Substitutions in a nanobody against a biotin carboxyl carrier protein

The target was the acetyl-CoA carboxylase biotin carboxyl carrier protein of an uncultured Oscillibacter species.

Target sequence: STPAPAAPAARPADGPVIAAPLVGTYYATPAPDQPPFVAVGDTVKKGQTVCLIEAMKMMSEVPAPCDCVIEEVLKASGELVAFEEPLFRYRAV

Starting nanobody, numbered sequentially along the chain: EVQLQASGGGLVQAGGSLRLSCAASGSIKYIFERAWYRQSPGKERELVAKSFFGEITYADSVKGRFTISNDAAKNTVDLQMNSLKPEDTAVYYCNANLILSSSPGGQSVDVWGQGTQVTVSS

In silico complex, binder last:
Amino acid sequence: STPAPAAPAARPADGPVIAAPLVGTYYATPAPDQPPFVAVGDTVKKGQTVCLIEAMKMMSEVPAPCDCVIEEVLKASGELVAFEEPLFRYRAV
Amino acid sequence: EVQLQASGGGLVQAGGSLRLSCAASGSIKYIFERAWYRQSPGKERELVAKSFFGEITYADSVKGRFTISNDAAKNTVDLQMNSLKPEDTAVYYCNANLILSSSPGGQSVDVWGQGTQVTVSS
């Protein structure tokens, strides 16, 4: 019944995340002179590419799992990511 | 399908310059890596210059003399070769890693062009 203040430090996963489907290197853009696939606040459709992951000299597109709004981008281009590592926080629409 | 077309090779005297160009054609969604390699007779193919998501790498033997540039809107990559030496004589190959417009799932492919001969005479 008491509205508590936000407790951001206690929420390691603030809602659903888009997770890496494979181990590899994260890239936010489709090419070095192109804008990122998504930014904070963007609405994306289910299946829309949100980033690339490079593994074993092969790039794979990562699709959005649903129609959603991107609330946080958790990785930067060039970072290594593990299987199921969170890449984006989102809010379903 | 996707083809890479290399051009600009030829015969040049030592100290001269050449500009190689590599044009990509086909149904390409993205090109994220572009490279030039060369192979001299009796040697293994070696990397000359590479652009990968904006990071440029040159072989030590060409640093300061060669410059890679690209134009993603035109799907071309050029190699400006200055202060050429007889040791630069080789067949030069362009290479790209890209995602095809038609690929389900968006997996990348590695594509190679035909070689173009560069000969530097003394």

Every structure and binding outcome described here was computed rather than measured.

The first step made two nanobody substitutions, p.Phe52Ile in CDR2 and p.Ser108Asp in CDR3. Phe52 had rested against target Tyr27, and Ser108 had hydrogen-bonded to the backbone of target Met59. The variant was predicted to perform far worse than the starting design, which remained the working design. No reliable pose emerged; a lost aromatic contact or a charge beside the target strand may have been responsible.

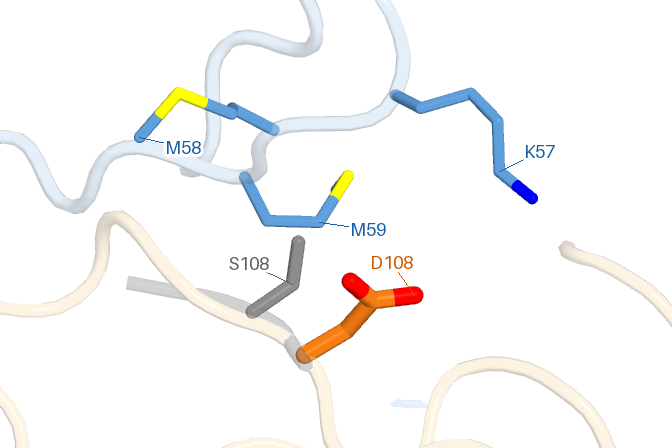
The p.Ser108Asp site with target Lys57, Met58 and Met59, showing the old side chain in gray, the new in orange and target residues in blue. Each close-up shows one of several predicted models, with close polar atoms joined by dashes; the text counts only contacts that most of the models share.

The second step combined p.Tyr30Val, p.Gly54Met and p.Ser108Lys. Tyr30 in CDR1 had touched target Pro30 and Phe37 and hydrogen-bonded to Glu61, Gly54 had grazed target Pro32, and Ser108 had paired with target Met59. The predicted binding outlook was strongly negative. The complex could not be modelled confidently, perhaps because valine lacked the ring's reach or the two longer side chains crowded the interface.

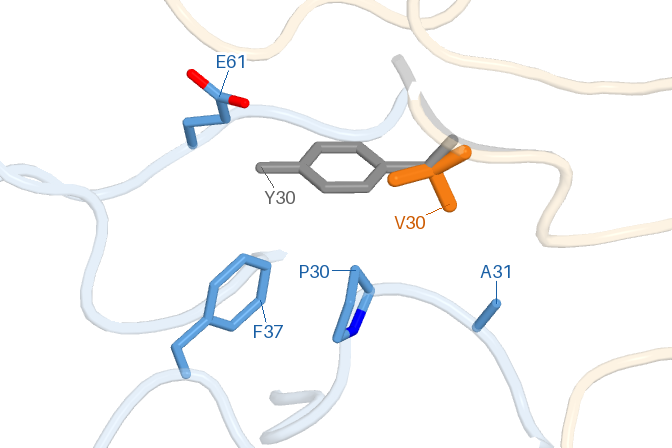
The p.Tyr30Val site, overlaid on the earlier pose, with target Pro30, Phe37 and Glu61.

The third step altered CDR3 with p.Asn97Gln and p.Gln107Ala. Asn97 had only brushed target Lys57, whereas Gln107 had lain against target Met58. In this binder, the pair sharply reduced predicted binding. The pose became uncertain, possibly because alanine covered less of the target methionine.

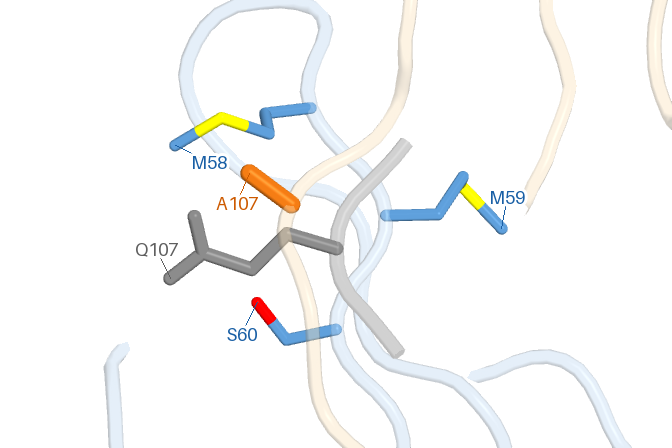
The p.Gln107Ala site, overlaid on the earlier pose, with target Met58, Met59 and Ser60.

The fourth step paired p.Phe53Arg in CDR2 with p.Asn97Leu. Phe53 had touched target Tyr27, Ala31 and Met59, while Asn97 had just reached target Lys57. The resulting binder was expected to grip the target more firmly, and it became the working design. Arg53 lay against target Tyr27, Ala31 and Pro32, and hydrogen-bonded to Thr29 and to the backbone at Thr29 and Pro30. Leu97 merely skimmed target Lys57 and Met59. Arginine probably suited this target loop because its guanidinium group can donate hydrogen bonds to exposed carbonyls, although neither substitution was tested alone.

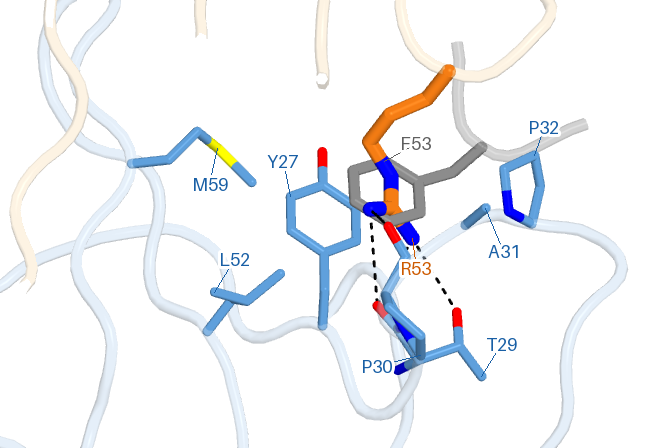
The p.Phe53Arg site with target Tyr27, Thr29, Pro30, Ala31 and Pro32.

The fifth step introduced p.Arg53Phe and p.Gln107Glu, replacing the arginine on that loop and the glutamine on target Met58. So edited, the nanobody was predicted to bind much less strongly than the working design. Phe53 touched target Tyr27, Pro30 and Met59 without hydrogen bonds, Glu107 still met target Met58, and binder Phe52 lost a contact it had made with target Glu54. The missing loop bonds were a plausible cause, though the added negative charge may also have mattered.

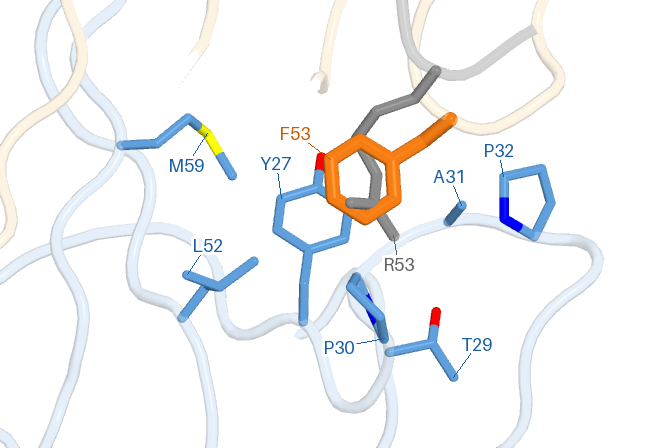
The p.Arg53Phe site with target Tyr27, Pro30 and Met59.

The sixth step made p.Arg34Met in CDR1 and p.Ser101Leu and p.Gly105Ser in CDR3. None of the old residues had touched the target consistently. The variant was predicted to perform better than the working design, and all three substitutions were carried forward. The new residues made no lasting contact either, so the contacts did not explain the gain.

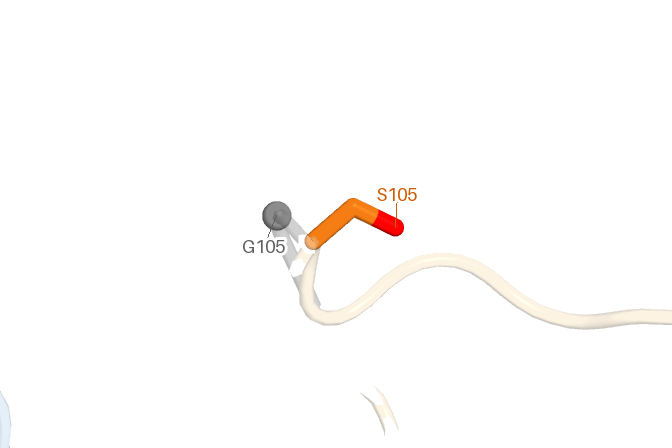
The p.Gly105Ser site, with no target residue close enough to be drawn.

The seventh step combined p.Lys29Arg, p.Arg53Phe and p.Gln107Pro. Lys29 in CDR1 had formed a salt bridge with target Glu61, Arg53 had held the target loop, and Gln107 had touched target Met58. The computed outlook for binding was strongly negative. No dependable pose was found. Phenylalanine could not supply arginine's hydrogen bonds, and proline may have distorted the CDR3 backbone.

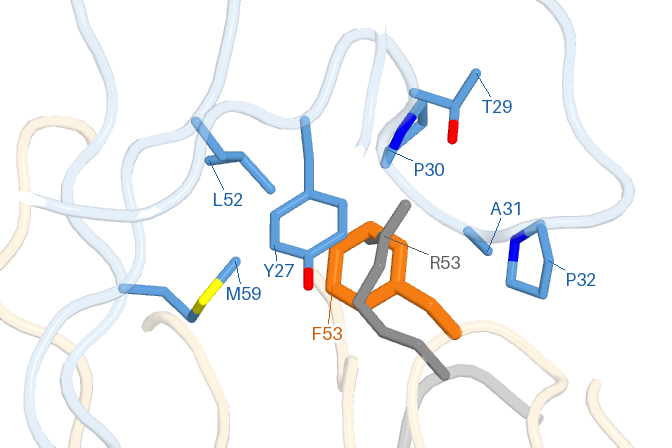
The p.Arg53Phe site with target Tyr27, Thr29 and Pro30.

The eighth step made p.Tyr30Ala, p.Phe32Leu and p.Arg53Met. Tyr30 had covered target Pro30, Phe37 and Glu61, Phe32 had touched target Leu52 and Met59, and Arg53 had bonded to the loop. Together the substitutions greatly reduced predicted binding. The binder could not be placed with confidence, plausibly because two aromatic rings and a hydrogen-bond donor went at once.

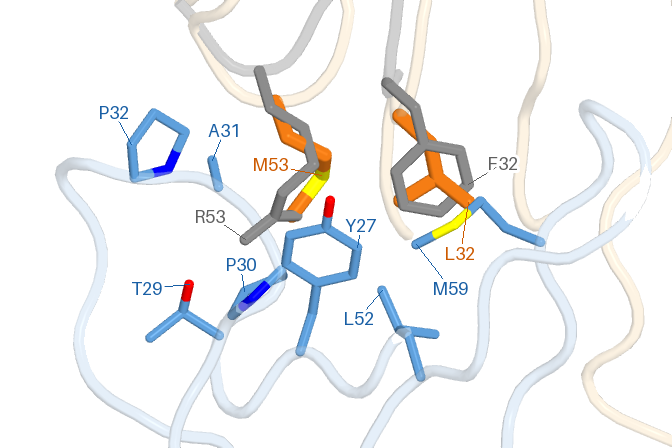
The p.Arg53Met and p.Phe32Leu sites with target Tyr27, Thr29, Leu52 and Met59.

The ninth step introduced p.Phe52Met and p.Ile99Met. Phe52 had rested on target Glu54 and Met59, and Ile99 in CDR3 on target Glu61. This yielded a binder expected to grip less firmly than the working design. Met99 kept its contact, but Met52 scarcely reached either partner, suggesting that a flexible chain filled this space less well than a ring.

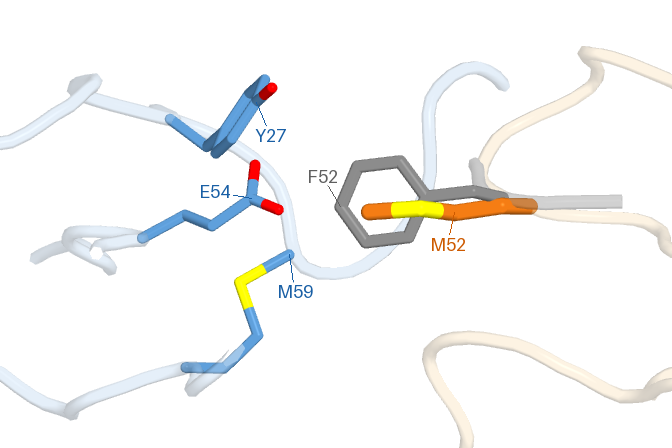
The p.Phe52Met site with target Tyr27, Glu54 and Met59.

The tenth step paired p.Lys29His with p.Phe52Tyr, changing the lysine bridged to target Glu61 and the ring on target Glu54 and Met59. With these substitutions, the nanobody was predicted to bind much less strongly. His29 only grazed target Glu61, Tyr52 traded its packing for a hydrogen bond to target Glu54, and binder Arg53 gained contact with target Met59 while losing Ala31. The new bond probably could not repay the lost salt bridge and packing.

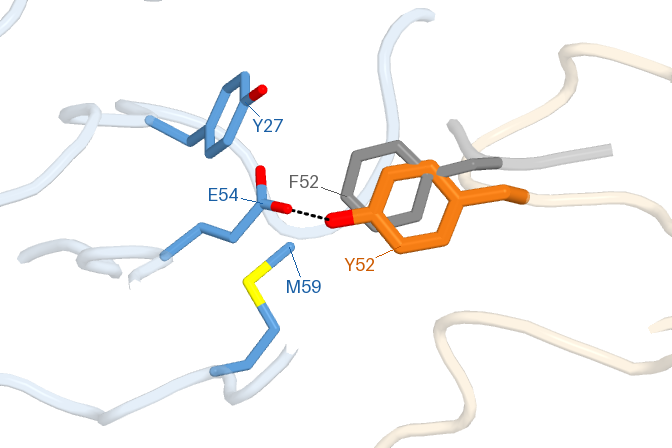
The p.Phe52Tyr site with target Tyr27, Glu54 and Met59.

The eleventh step made p.Tyr30Val and p.Arg53Val. Tyr30 had lain against target Pro30, Phe37 and Glu61, and Arg53 had bonded to target Thr29 and Pro30. The variant was predicted to perform far worse than the working design. Its pose was unresolved; valine was probably too short to replace either residue.

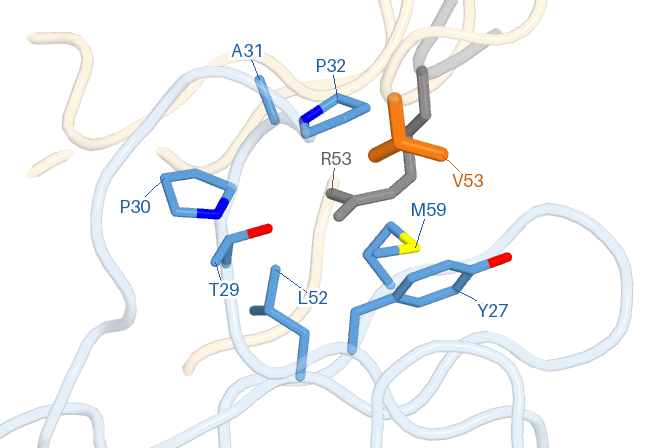
The p.Arg53Val site with target Tyr27, Thr29 and Pro32.

The twelfth step changed the same residues, with the same prior contacts, by p.Tyr30Phe and p.Arg53Met. The predicted binding outlook was negative. Phe30 retained the tyrosine's partners, while Met53 touched target Tyr27, Pro30 and Met59 but formed no hydrogen bonds. This pointed to the loss of arginine as the likelier cause, without isolating it.

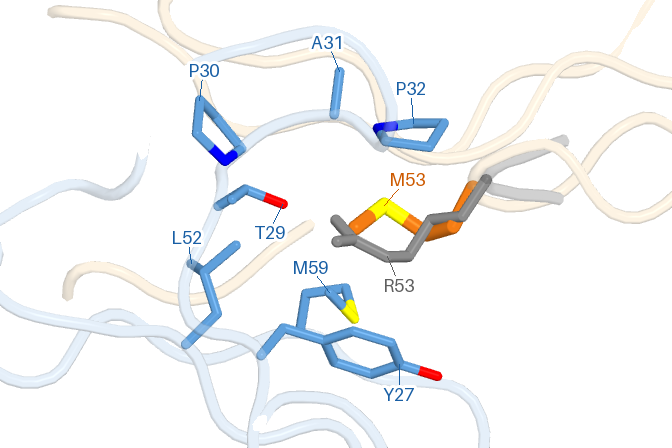
The p.Arg53Met site with target Tyr27, Pro30 and Met59.

The thirteenth step combined p.Arg53Phe, p.Gly106Pro and p.Gln107Ala. Arg53 had held the loop, Gly106 had shared a backbone hydrogen bond with target Glu61, and Gln107 had touched target Met58. In this binder, the set markedly reduced modelled binding. Both CDR3 contacts survived, and binder Leu97 settled against target Met59, while binder Phe52 exchanged target Glu54 for Tyr27. Phe53 packed broadly along the loop without hydrogen bonds, suggesting that nonpolar contact could not replace them.

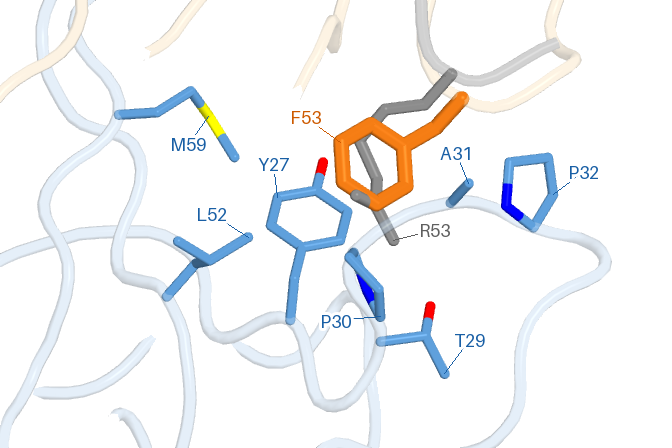
The p.Arg53Phe site with target Tyr27, Pro30, Ala31, Pro32 and Met59.

The fourteenth step introduced p.Gly54Tyr and p.Ser108Met. Gly54 had brushed target Pro32, and Ser108 had packed against and hydrogen-bonded to target Met59. The resulting binder was expected to grip far less firmly. No trustworthy pose emerged, perhaps because one or both positions lacked room for a bulky side chain.

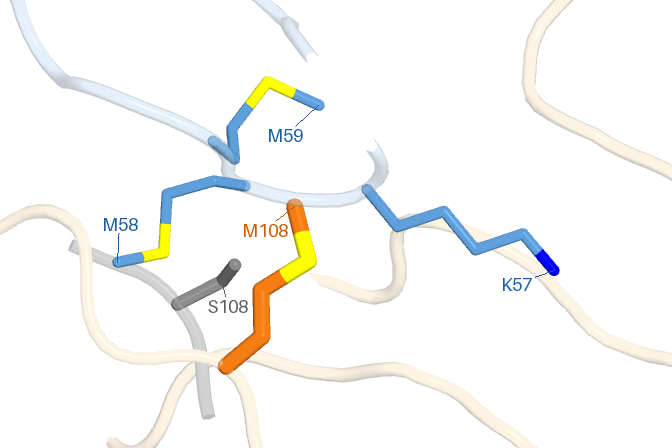
The p.Ser108Met site with target Lys57, Met58 and Met59.

The fifteenth step made p.Tyr30Ile, p.Leu97Tyr and p.Ile99Arg. Tyr30 had touched target Pro30, Phe37 and Glu61, Leu97 had skimmed target Lys57 and Met59, and Ile99 had met target Glu61. Thus altered, the nanobody was predicted to bind much less strongly. Its placement was uncertain, leaving the lost CDR1 ring and crowding in CDR3 as possible explanations.

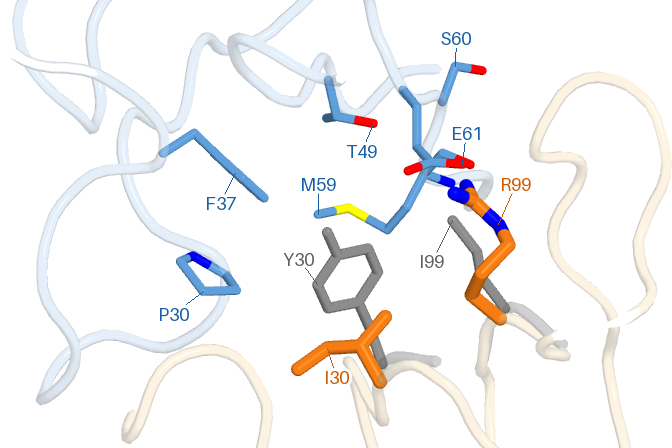
The p.Tyr30Ile and p.Ile99Arg sites, overlaid on the earlier pose, with target Pro30, Phe37 and Glu61.

The sixteenth step combined p.Tyr30Phe, p.Arg53Phe and p.Ser108Ala. The old residues had respectively engaged the target's patch around Phe37, its loop at Thr29 and its strand at Met59. The variant was predicted to perform far worse than the working design. No clear pose was obtained, possibly because all three new side chains lacked hydrogen-bonding groups.

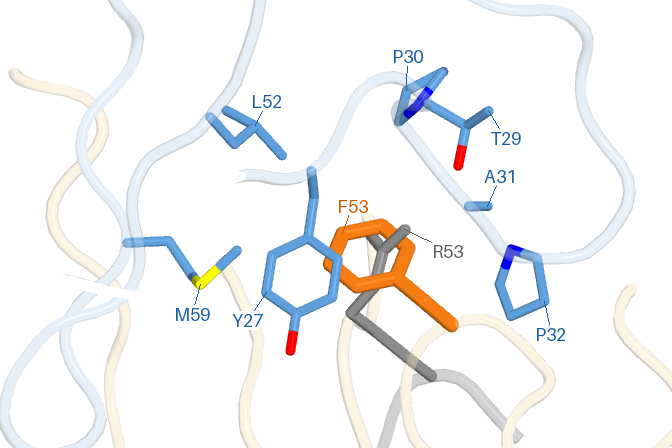
The p.Arg53Phe site with target Tyr27, Thr29 and Ala31.

The best design was that of the sixth step, carrying p.Arg34Met, p.Phe53Arg, p.Asn97Leu, p.Ser101Leu and p.Gly105Ser. It was predicted to bind far better than the starting nanobody, with moderate confidence in the modelled interface.

Final sequence: EVQLQASGGGLVQAGGSLRLSCAASGSIKYIFEMAWYRQSPGKERELVAKSFRGEITYADSVKGRFTISNDAAKNTVDLQMNSLKPEDTAVYYCNALLILLSSPSGQSVDVWGQGTQVTVSS

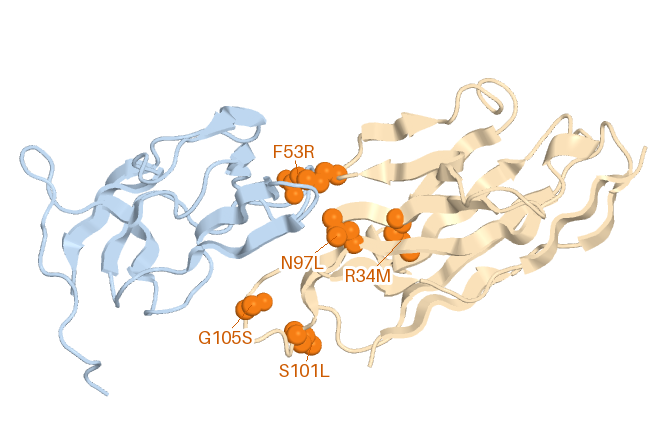
The whole final complex, with the target in pale blue, the binder in pale orange and the side chains that differ from the start as orange spheres.

The predictions favored a binder that engaged both the target loop from Thr29 to Pro32 and the target strand from Met58 to Glu61. At the loop, they preferred arginine at binder position 53, which offered both packing and hydrogen bonds. Along the strand, they favored binder Lys29 for its salt bridge, Gly106 and a small, polar Ser108 for backbone pairing, and Ile99 and Gln107 for packing. Aromatic rings at binder positions 30, 32 and 52, with phenylalanine at 52, covered target Pro30, Phe37, Leu52 and Met59. Binder Met34, Leu97, Leu101 and Ser105 accompanied the gains despite little or no target contact.

The predictions disfavored variants with a nonpolar residue at binder position 53, histidine at 29, bulk at 54, a lost aromatic ring at 30, 32 or 52, or a replacement for Gln107 or Ser108. Because every step changed several residues, each of these preferences remained an inference.